# Nanobody interface review: a Colwellbacteria histidine kinase domain protein

The target was a signal transduction histidine kinase dimerisation/phosphoacceptor domain-containing protein from Candidatus Colwellbacteria.

Target sequence (possibly a single domain): MENPGEGQEDHLRVLKHNLKTPLTVVKGYLSFWKNDSNLRFPPKKQKEFVMKALENAEKLEELINTTFEEIMKDYEKKENKVI

Starting nanobody, numbered sequentially along the chain: QVQLVESGGGLVQAGGSLRLSCAASGNVSRIIYAGWYRQTPGSQRELVATIYFEDDTDAGNTNYVDSVKGRFTISGDNAKNTVYLQMSSLKPEDTAVYYCNLFILLRDSGAPFRYWGQGTQVTVSS

The two are predicted to dock like this:
């Protein structure tokens, strides 16, 4: 006997973790500028931190788009089976 | 989780020297950037020195406030996840609680976060 609610719950937990990972990196690098003395280090390192935040924002965007496409495919399959 | 342990404070005569240490342990991949701050009663915490580390080395770019230039040296040992403040030619006005502030790359997430030490007292007698 199958428990579909438990399978969906585990999938949602994995999805939440996967979305939060790049977001956590974005917030971490940007949080550097919350301290008023942070502007004293070299521009090269500041650019590096910004670029790492941007890379992870792009990863998050792609993950969101991929997840939405998967959801829409599943919705279309259920609609086709209900006839 | 990350723990910081500061040490090396105490009482010293004017003209003397102290070396402060700030060691990070736990979920630590490396220290990216560090600062030492100090605070006297009734004042805001003020920056003393900063260092950022180049990848793969203990070498780094340092910066100091004018009042400590030539007397204090900030450095690090990334193998030990530790940052130091060597203080020389100490003056009574250097008396304060000293705090380390570390920007640490976490091992488990690859994300950086900021951590503060608990503070260590430095007292310079005349």

All structures and binding outcomes here were computed, and none was measured.

## Contacts around the target's Phe32 and Phe41

Per the model, the first candidate, Y33E+Y52S+F113Y, greatly impaired recognition of the target. In the starting design, the binder's Tyr33 (CDR1) had rested on the target's Phe32, and Tyr52 (CDR2) on Phe41, Pro42 and Lys45. Phe113 (CDR3) had no stable partner. The candidate could not be placed reliably, plausibly because a carboxylate and a small serine cannot cover the surface that two rings did.

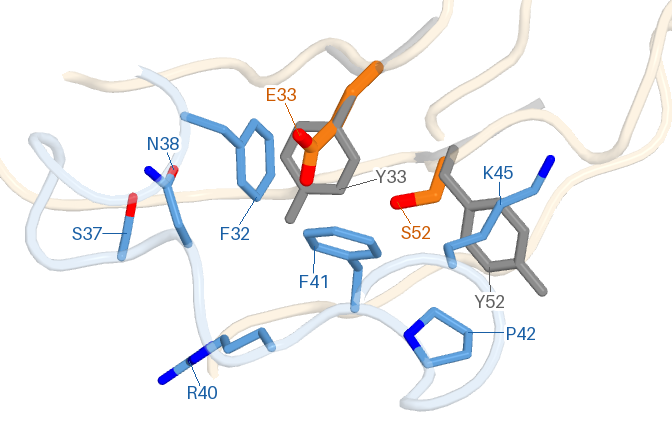
Y33E and Y52S overlaid on the earlier pose near Phe32, Phe41, Pro42 and Lys45, with old side chains gray, new ones orange and target residues blue. Dashes in these pictures mark polar contacts in a single prediction; the text goes by what most predictions agree on, which may be fewer bonds.

Against the current lead, still the starting design, Y52I+F103R+P112I was predicted to bind more weakly. In CDR3, Phe103 had lain against the target's Phe32 and Phe49, and Pro112 against Gly28 and Tyr29. No dependable pose emerged. Putting a charge among aromatic rings may have been costly, but the simultaneous loss of Tyr52 and the proline prevented assigning blame.

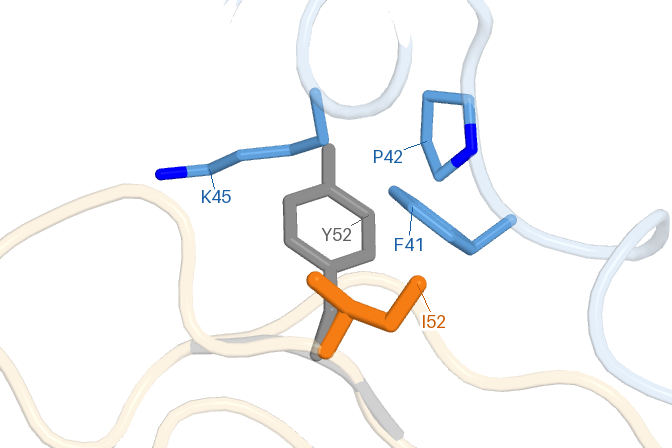
Y52I overlaid on the earlier pose beside the target's Phe41, Pro42 and Lys45.

Once R114L was introduced, the nanobody became a weaker binder in the model. Arg114, in CDR3, had donated a hydrogen bond to the backbone of the target's Phe32. A leucine side chain cannot do that, and in this background no trustworthy pose remained.

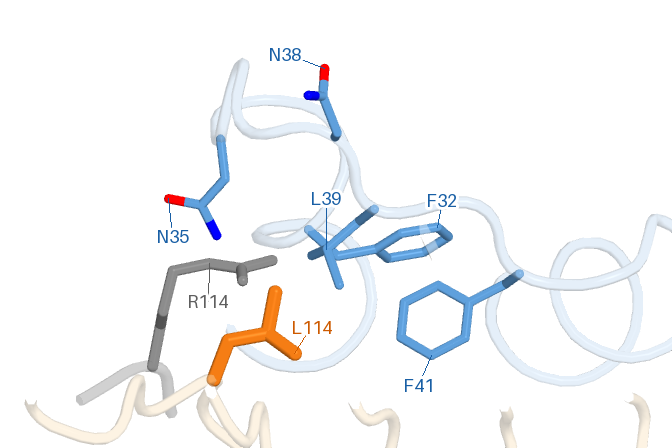
R114L with the target's Phe32, Asn35, Leu39 and Phe41.

The Y33M+E54Y+P112V form was expected to grip the target far less tightly. The binder's Glu54 (CDR2) had only grazed the target's Lys45, whereas Tyr33 and Pro112 both packed on the helix bearing Gly28 and Phe32. With the pose uncertain, the loss of those two snug contacts was a reasonable but unproven explanation.

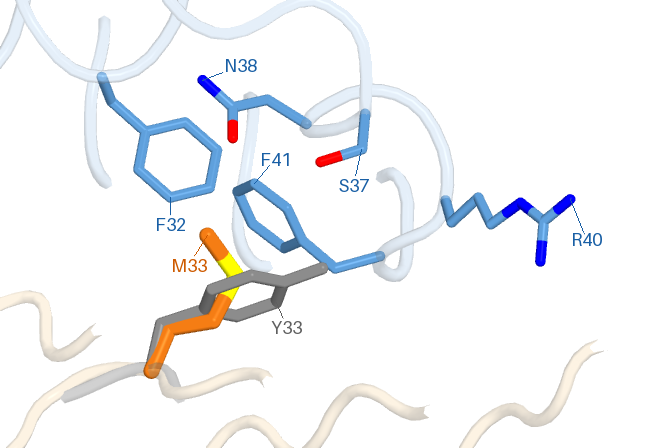
Y33M overlaid on the earlier pose near the target's Phe32, Asn38 and Phe41.

## CDR3 along the Thr24 to Phe32 helix

For N101K+G110R+A111E, the predicted call was sharply reduced binding. The binder's Asn101 had made no lasting contact, Gly110 had brushed the target's Val25 and Tyr29, and Ala111 had nestled against Thr24 and Val25. The model found no convincing pose. Long, charged side chains probably fitted poorly where two tiny residues had let the loop approach the helix.

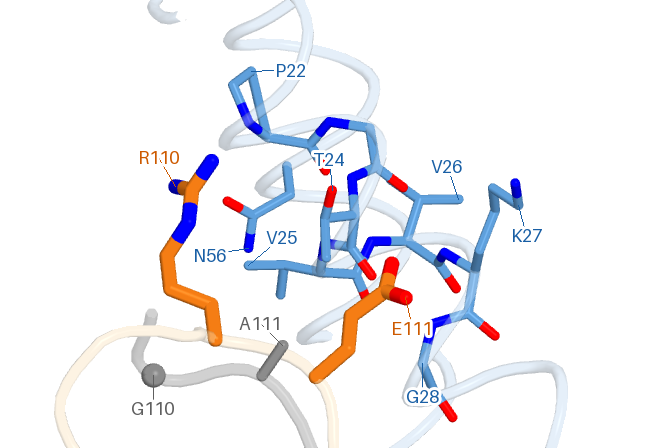
A111E and G110R overlaid on the earlier pose near the target's Thr24, Val25 and Gly28.

According to the model, Y33F+F103Y+A111S severely impaired recognition. These conservative mutations removed a hydroxyl from one binder ring touching the target's Phe32, added one to the other, and placed another beside Thr24 and Val25. Even so, no reliable pose survived. Burying an unpaired hydroxyl is costly and may have mattered here, though none of these mutations was tested alone.

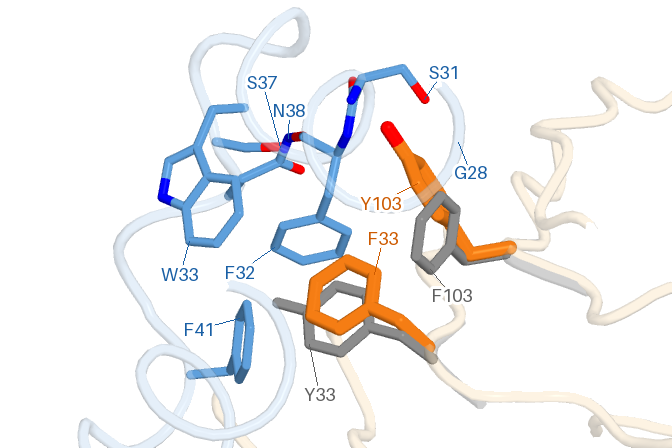
F103Y and Y33F overlaid on the earlier pose around the target's Gly28, Ser31, Phe32 and Phe41.

Compared with the current lead, N101H+P112I+R114T was computed to bind much more weakly, and its position on the target was unresolved. It gave up the binder's compact proline over the target's Gly28, along with the arginine that reached the Phe32 backbone. A helical glycine leaves a shallow hollow, which proline may fill better than branched isoleucine. The combined mutations left that idea untested.

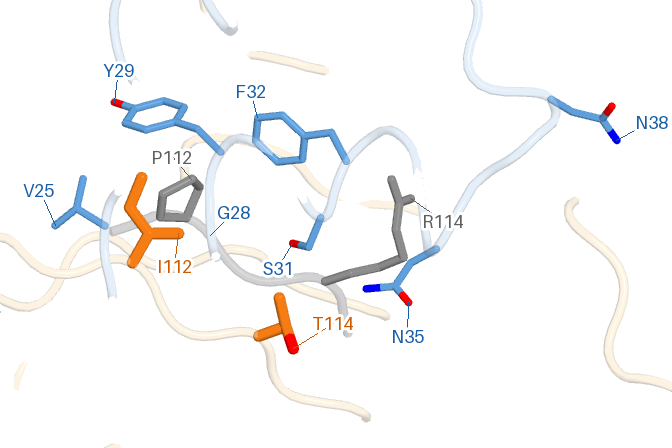
P112I and R114T with the target's Gly28, Tyr29, Phe32 and Asn35.

## CDR2 and the rim beside Asn35

With D55E, the nanobody became a tighter binder in the prediction, and this candidate became the current lead. The binder's Asp55, in CDR2, had sat close to the target's Glu48, pairing two negative charges. Glu55 had no stable target contact. Since the charge was retained, the longer side chain presumably let the carboxylate move away and eased the repulsion.

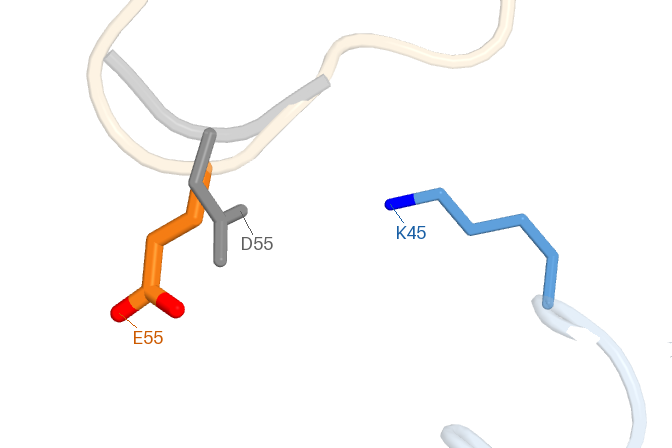
D55E near the target's Lys45.

The R114K form of this lead was predicted to hold the target far less tightly. Arg114 had packed on the target's Phe32 and Asn35 while hydrogen bonding to the Phe32 backbone. Lysine kept the charge but yielded no credible pose, suggesting that charge alone could not replace arginine's reach and flat, hydrogen-bonding guanidinium group.

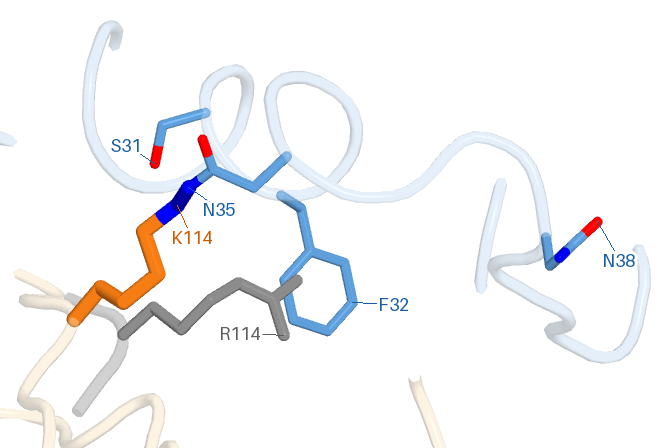
R114K with the target's Ser31, Phe32, Asn35 and Asn38.

The computed verdict on I32E+Y52L+P112Y was a steep drop in binding. In the current lead, the binder's Ile32 (CDR1) touched the target's Tyr29 and Phe49, while Tyr52 spanned Phe32, Phe41, Pro42 and Lys45. The candidate put an acid against aromatic rings, removed the ring at position 52 and added bulk over Gly28. Any of these could have accounted for the lack of a settled pose.

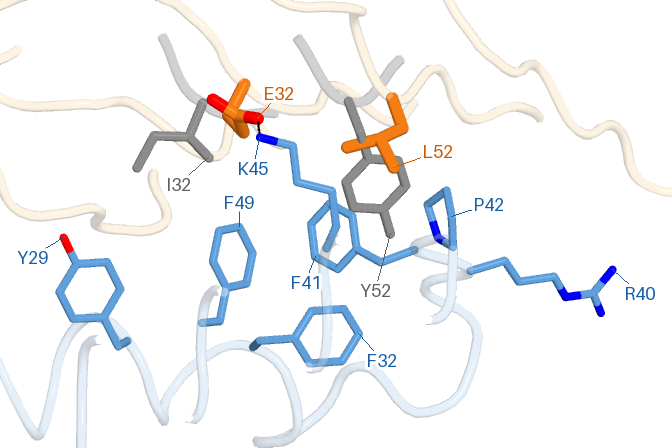
Y52L and I32E with the target's Tyr29, Phe32, Phe41, Pro42, Lys45 and Phe49.

Per the model, Y52F enhanced recognition, and it joined D55E in the current lead. Phe52 kept all of the tyrosine's partners. Elsewhere, the binder's Tyr33 and Thr50 gained packing on the target's Leu39, and its Lys69 no longer sat near the like-charged Arg40, although Arg114 lost its packing on Asn35. This largely nonpolar site seemed to favor the ring without its hydroxyl, perhaps letting the target's loop settle closer.

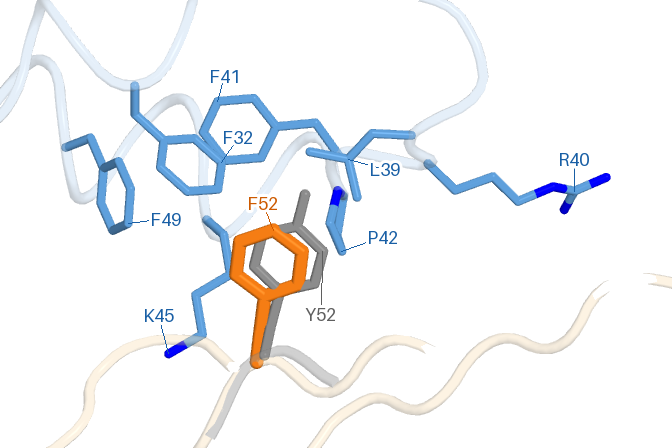
Y52F among the target's Phe32, Leu39, Phe41, Pro42, Lys45 and Phe49.

Set against the new lead, R114L was predicted to bind far more weakly. This time the model did give a pose. Arginine's hydrogen bonds to the target's Asn35 and Phe32 backbone were gone, and leucine merely packed on Asn35. The binder's Phe52 gained contact with Phe49, but its framework Asn63 left Arg40. The new packing apparently did not repay those losses.

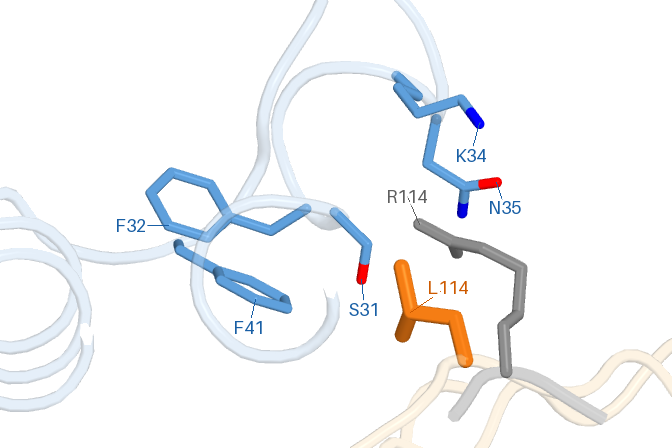
R114L beside the target's Ser31, Phe32, Lys34 and Asn35.

Once L105Q+S109N+R114L was introduced into the same lead, the nanobody became a tighter binder in the model, and all three mutations were carried forward. Leu114 now packed on both Phe32 and Asn35 of the target. The binder's framework Tyr37 gained a hydrogen bond to Asp36, and Phe52 reached Phe49.

Since R114L alone had lowered predicted binding, the difference lay with L105Q, S109N or both. Yet Gln105 only skimmed the target's Tyr29, as leucine had, and Asn109 added just a faint touch on Thr24 to those on Thr21 and Val25. These contacts did not explain the gain. A shift in how CDR3 sat was one possibility.

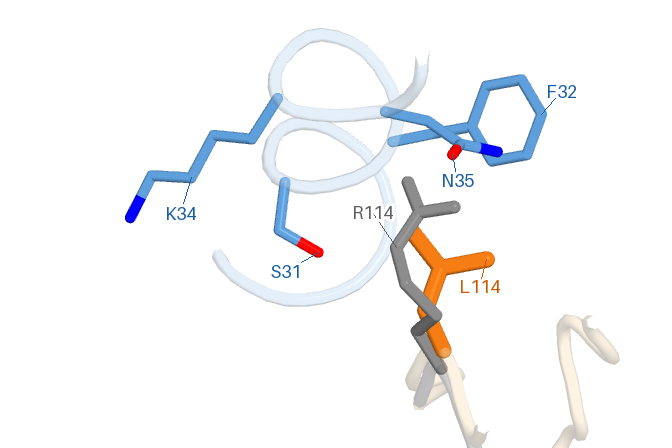
R114L, as part of L105Q+S109N+R114L, with the target's Ser31, Phe32, Lys34 and Asn35.

## CDR1 and the edges of the interface

The Y33M form was modelled as gripping the target much less tightly than the current lead. The binder's Tyr33 had bridged the target's helical Phe32 and loop residue Leu39. Methionine is hydrophobic but flexible and lacks a flat face, and it gave no reliable pose. As a lone mutation, it suggested that hydrophobicity was insufficient here.

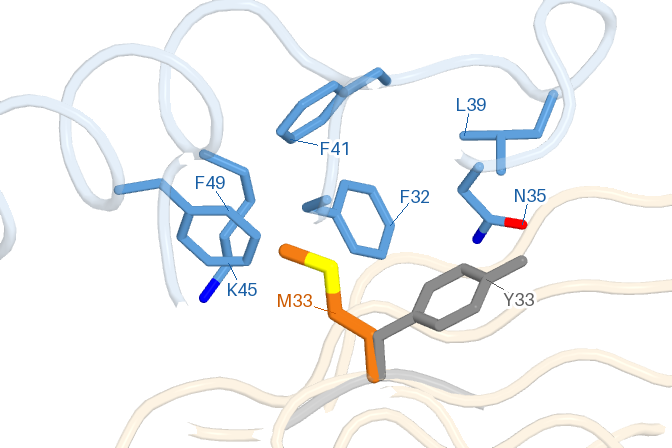
Y33M overlaid on the earlier pose near the target's Phe32, Asn35, Leu39 and Phe41.

For Y33A, the prediction was heavily reduced binding, again without a dependable pose. A methyl group could hardly span the target's Phe32 and Leu39. Together with the methionine result, this pointed to the size and shape of tyrosine, and possibly its hydroxyl, as what the site required.

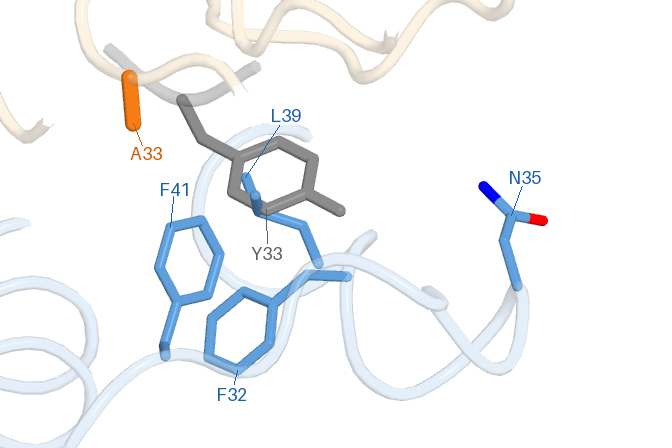
Y33A with the target's Phe32, Asn35, Leu39 and Phe41.

In the model, F53W in CDR2 greatly impaired recognition. The residue kept its backbone hydrogen bond to the target's Lys45, but other contacts moved. The binder's Tyr33 traded Phe32 for Phe41, Ile32 left Tyr29, Tyr37 lost its packing on Asp36, and Glu54 came close to the like-charged Glu48. A new hydrogen bond from Gln105 to Tyr29 did not compensate. The larger ring may have disturbed the binder's own loops and so shifted the interface.

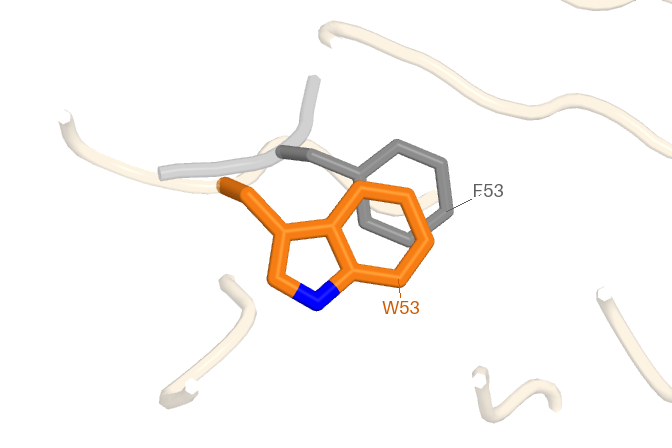
F53W, with no target residue near enough to be drawn.

The R30K candidate and the current lead were predicted to bind about equally, so the lead was kept. Neither arginine nor lysine at this CDR1 position held a stable contact with the target, which fitted the tolerance of a swap between positive residues.

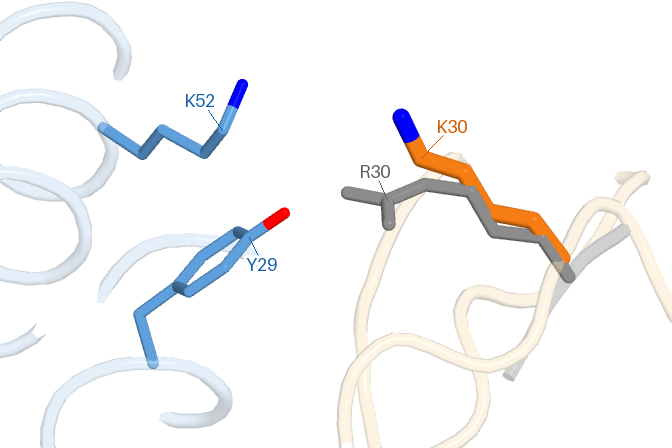
R30K with the target's Tyr29 and Lys52.

With F53Y+E54T+G110P, the nanobody became a much weaker binder by prediction. Tyr53 kept the backbone hydrogen bond to the target's Lys45, Thr54 lost glutamate's slight touch there, and Pro110 packed on Val25. Meanwhile, the binder's Ile32 lost Tyr29, Phe52 lost Phe49, and Tyr37 lost its hydrogen bond to Asp36. A larger residue at 53 or a stiffer CDR3 could have caused this, but their effects were not separated.

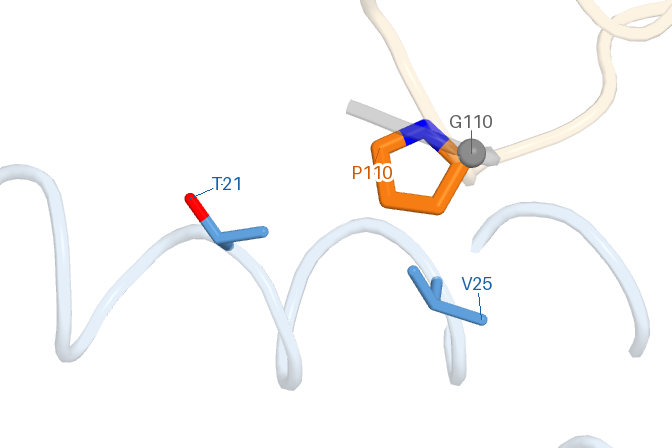
G110P beside the target's Thr21 and Val25.

## What the target wants from a binder

The best design was Y52F+D55E+L105Q+S109N+R114L. It had a confidently modelled interface and was predicted to bind far better than the starting nanobody.

Final sequence: QVQLVESGGGLVQAGGSLRLSCAASGNVSRIIYAGWYRQTPGSQRELVATIFFEEDTDAGNTNYVDSVKGRFTISGDNAKNTVYLQMSSLKPEDTAVYYCNLFIQLRDNGAPFLYWGQGTQVTVSS

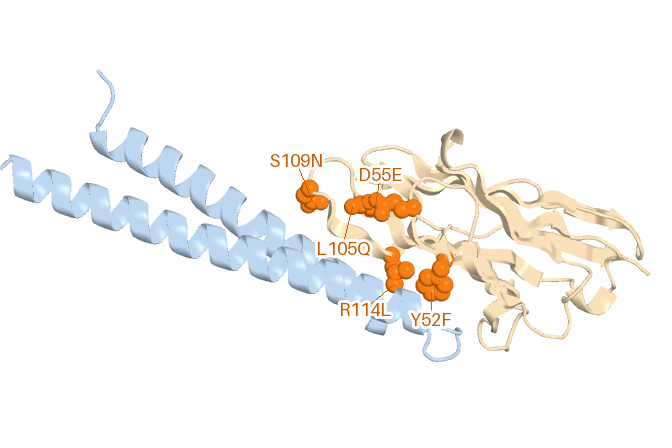
The whole final complex, with the target pale blue, the binder pale orange and side chains that differ from the start as orange spheres.

The predictions favored aromatic and nonpolar cover for the target's Tyr29, Phe32, Leu39, Phe41 and Phe49, supplied by the binder's Ile32, Tyr33, Phe52 and Phe103. Evidence was clearest for tyrosine over methionine or alanine at 33, and phenylalanine over tyrosine at 52. Compact Ala111 and Pro112 lay along the Thr24 to Tyr29 stretch and looked worth keeping, although they, like Ile32 and Phe103, were only changed in combinations.

At the rim, the binder's Tyr37 hydrogen bonded to the target's Asp36, and the Phe53 backbone to Lys45. Framework residues Leu47, Asn61 and Asn63 rested on the target's loop at Leu39, Pro42 and Arg40, respectively. Position 114 depended on context: arginine was preferred to lysine or leucine as single swaps, and leucine was favored only alongside Gln105 and Asn109.

The predictions argued against crowding an acid toward the target's Glu48, enlarging the binder's Phe53 and, less certainly, placing charges or extra hydroxyls on the nonpolar face.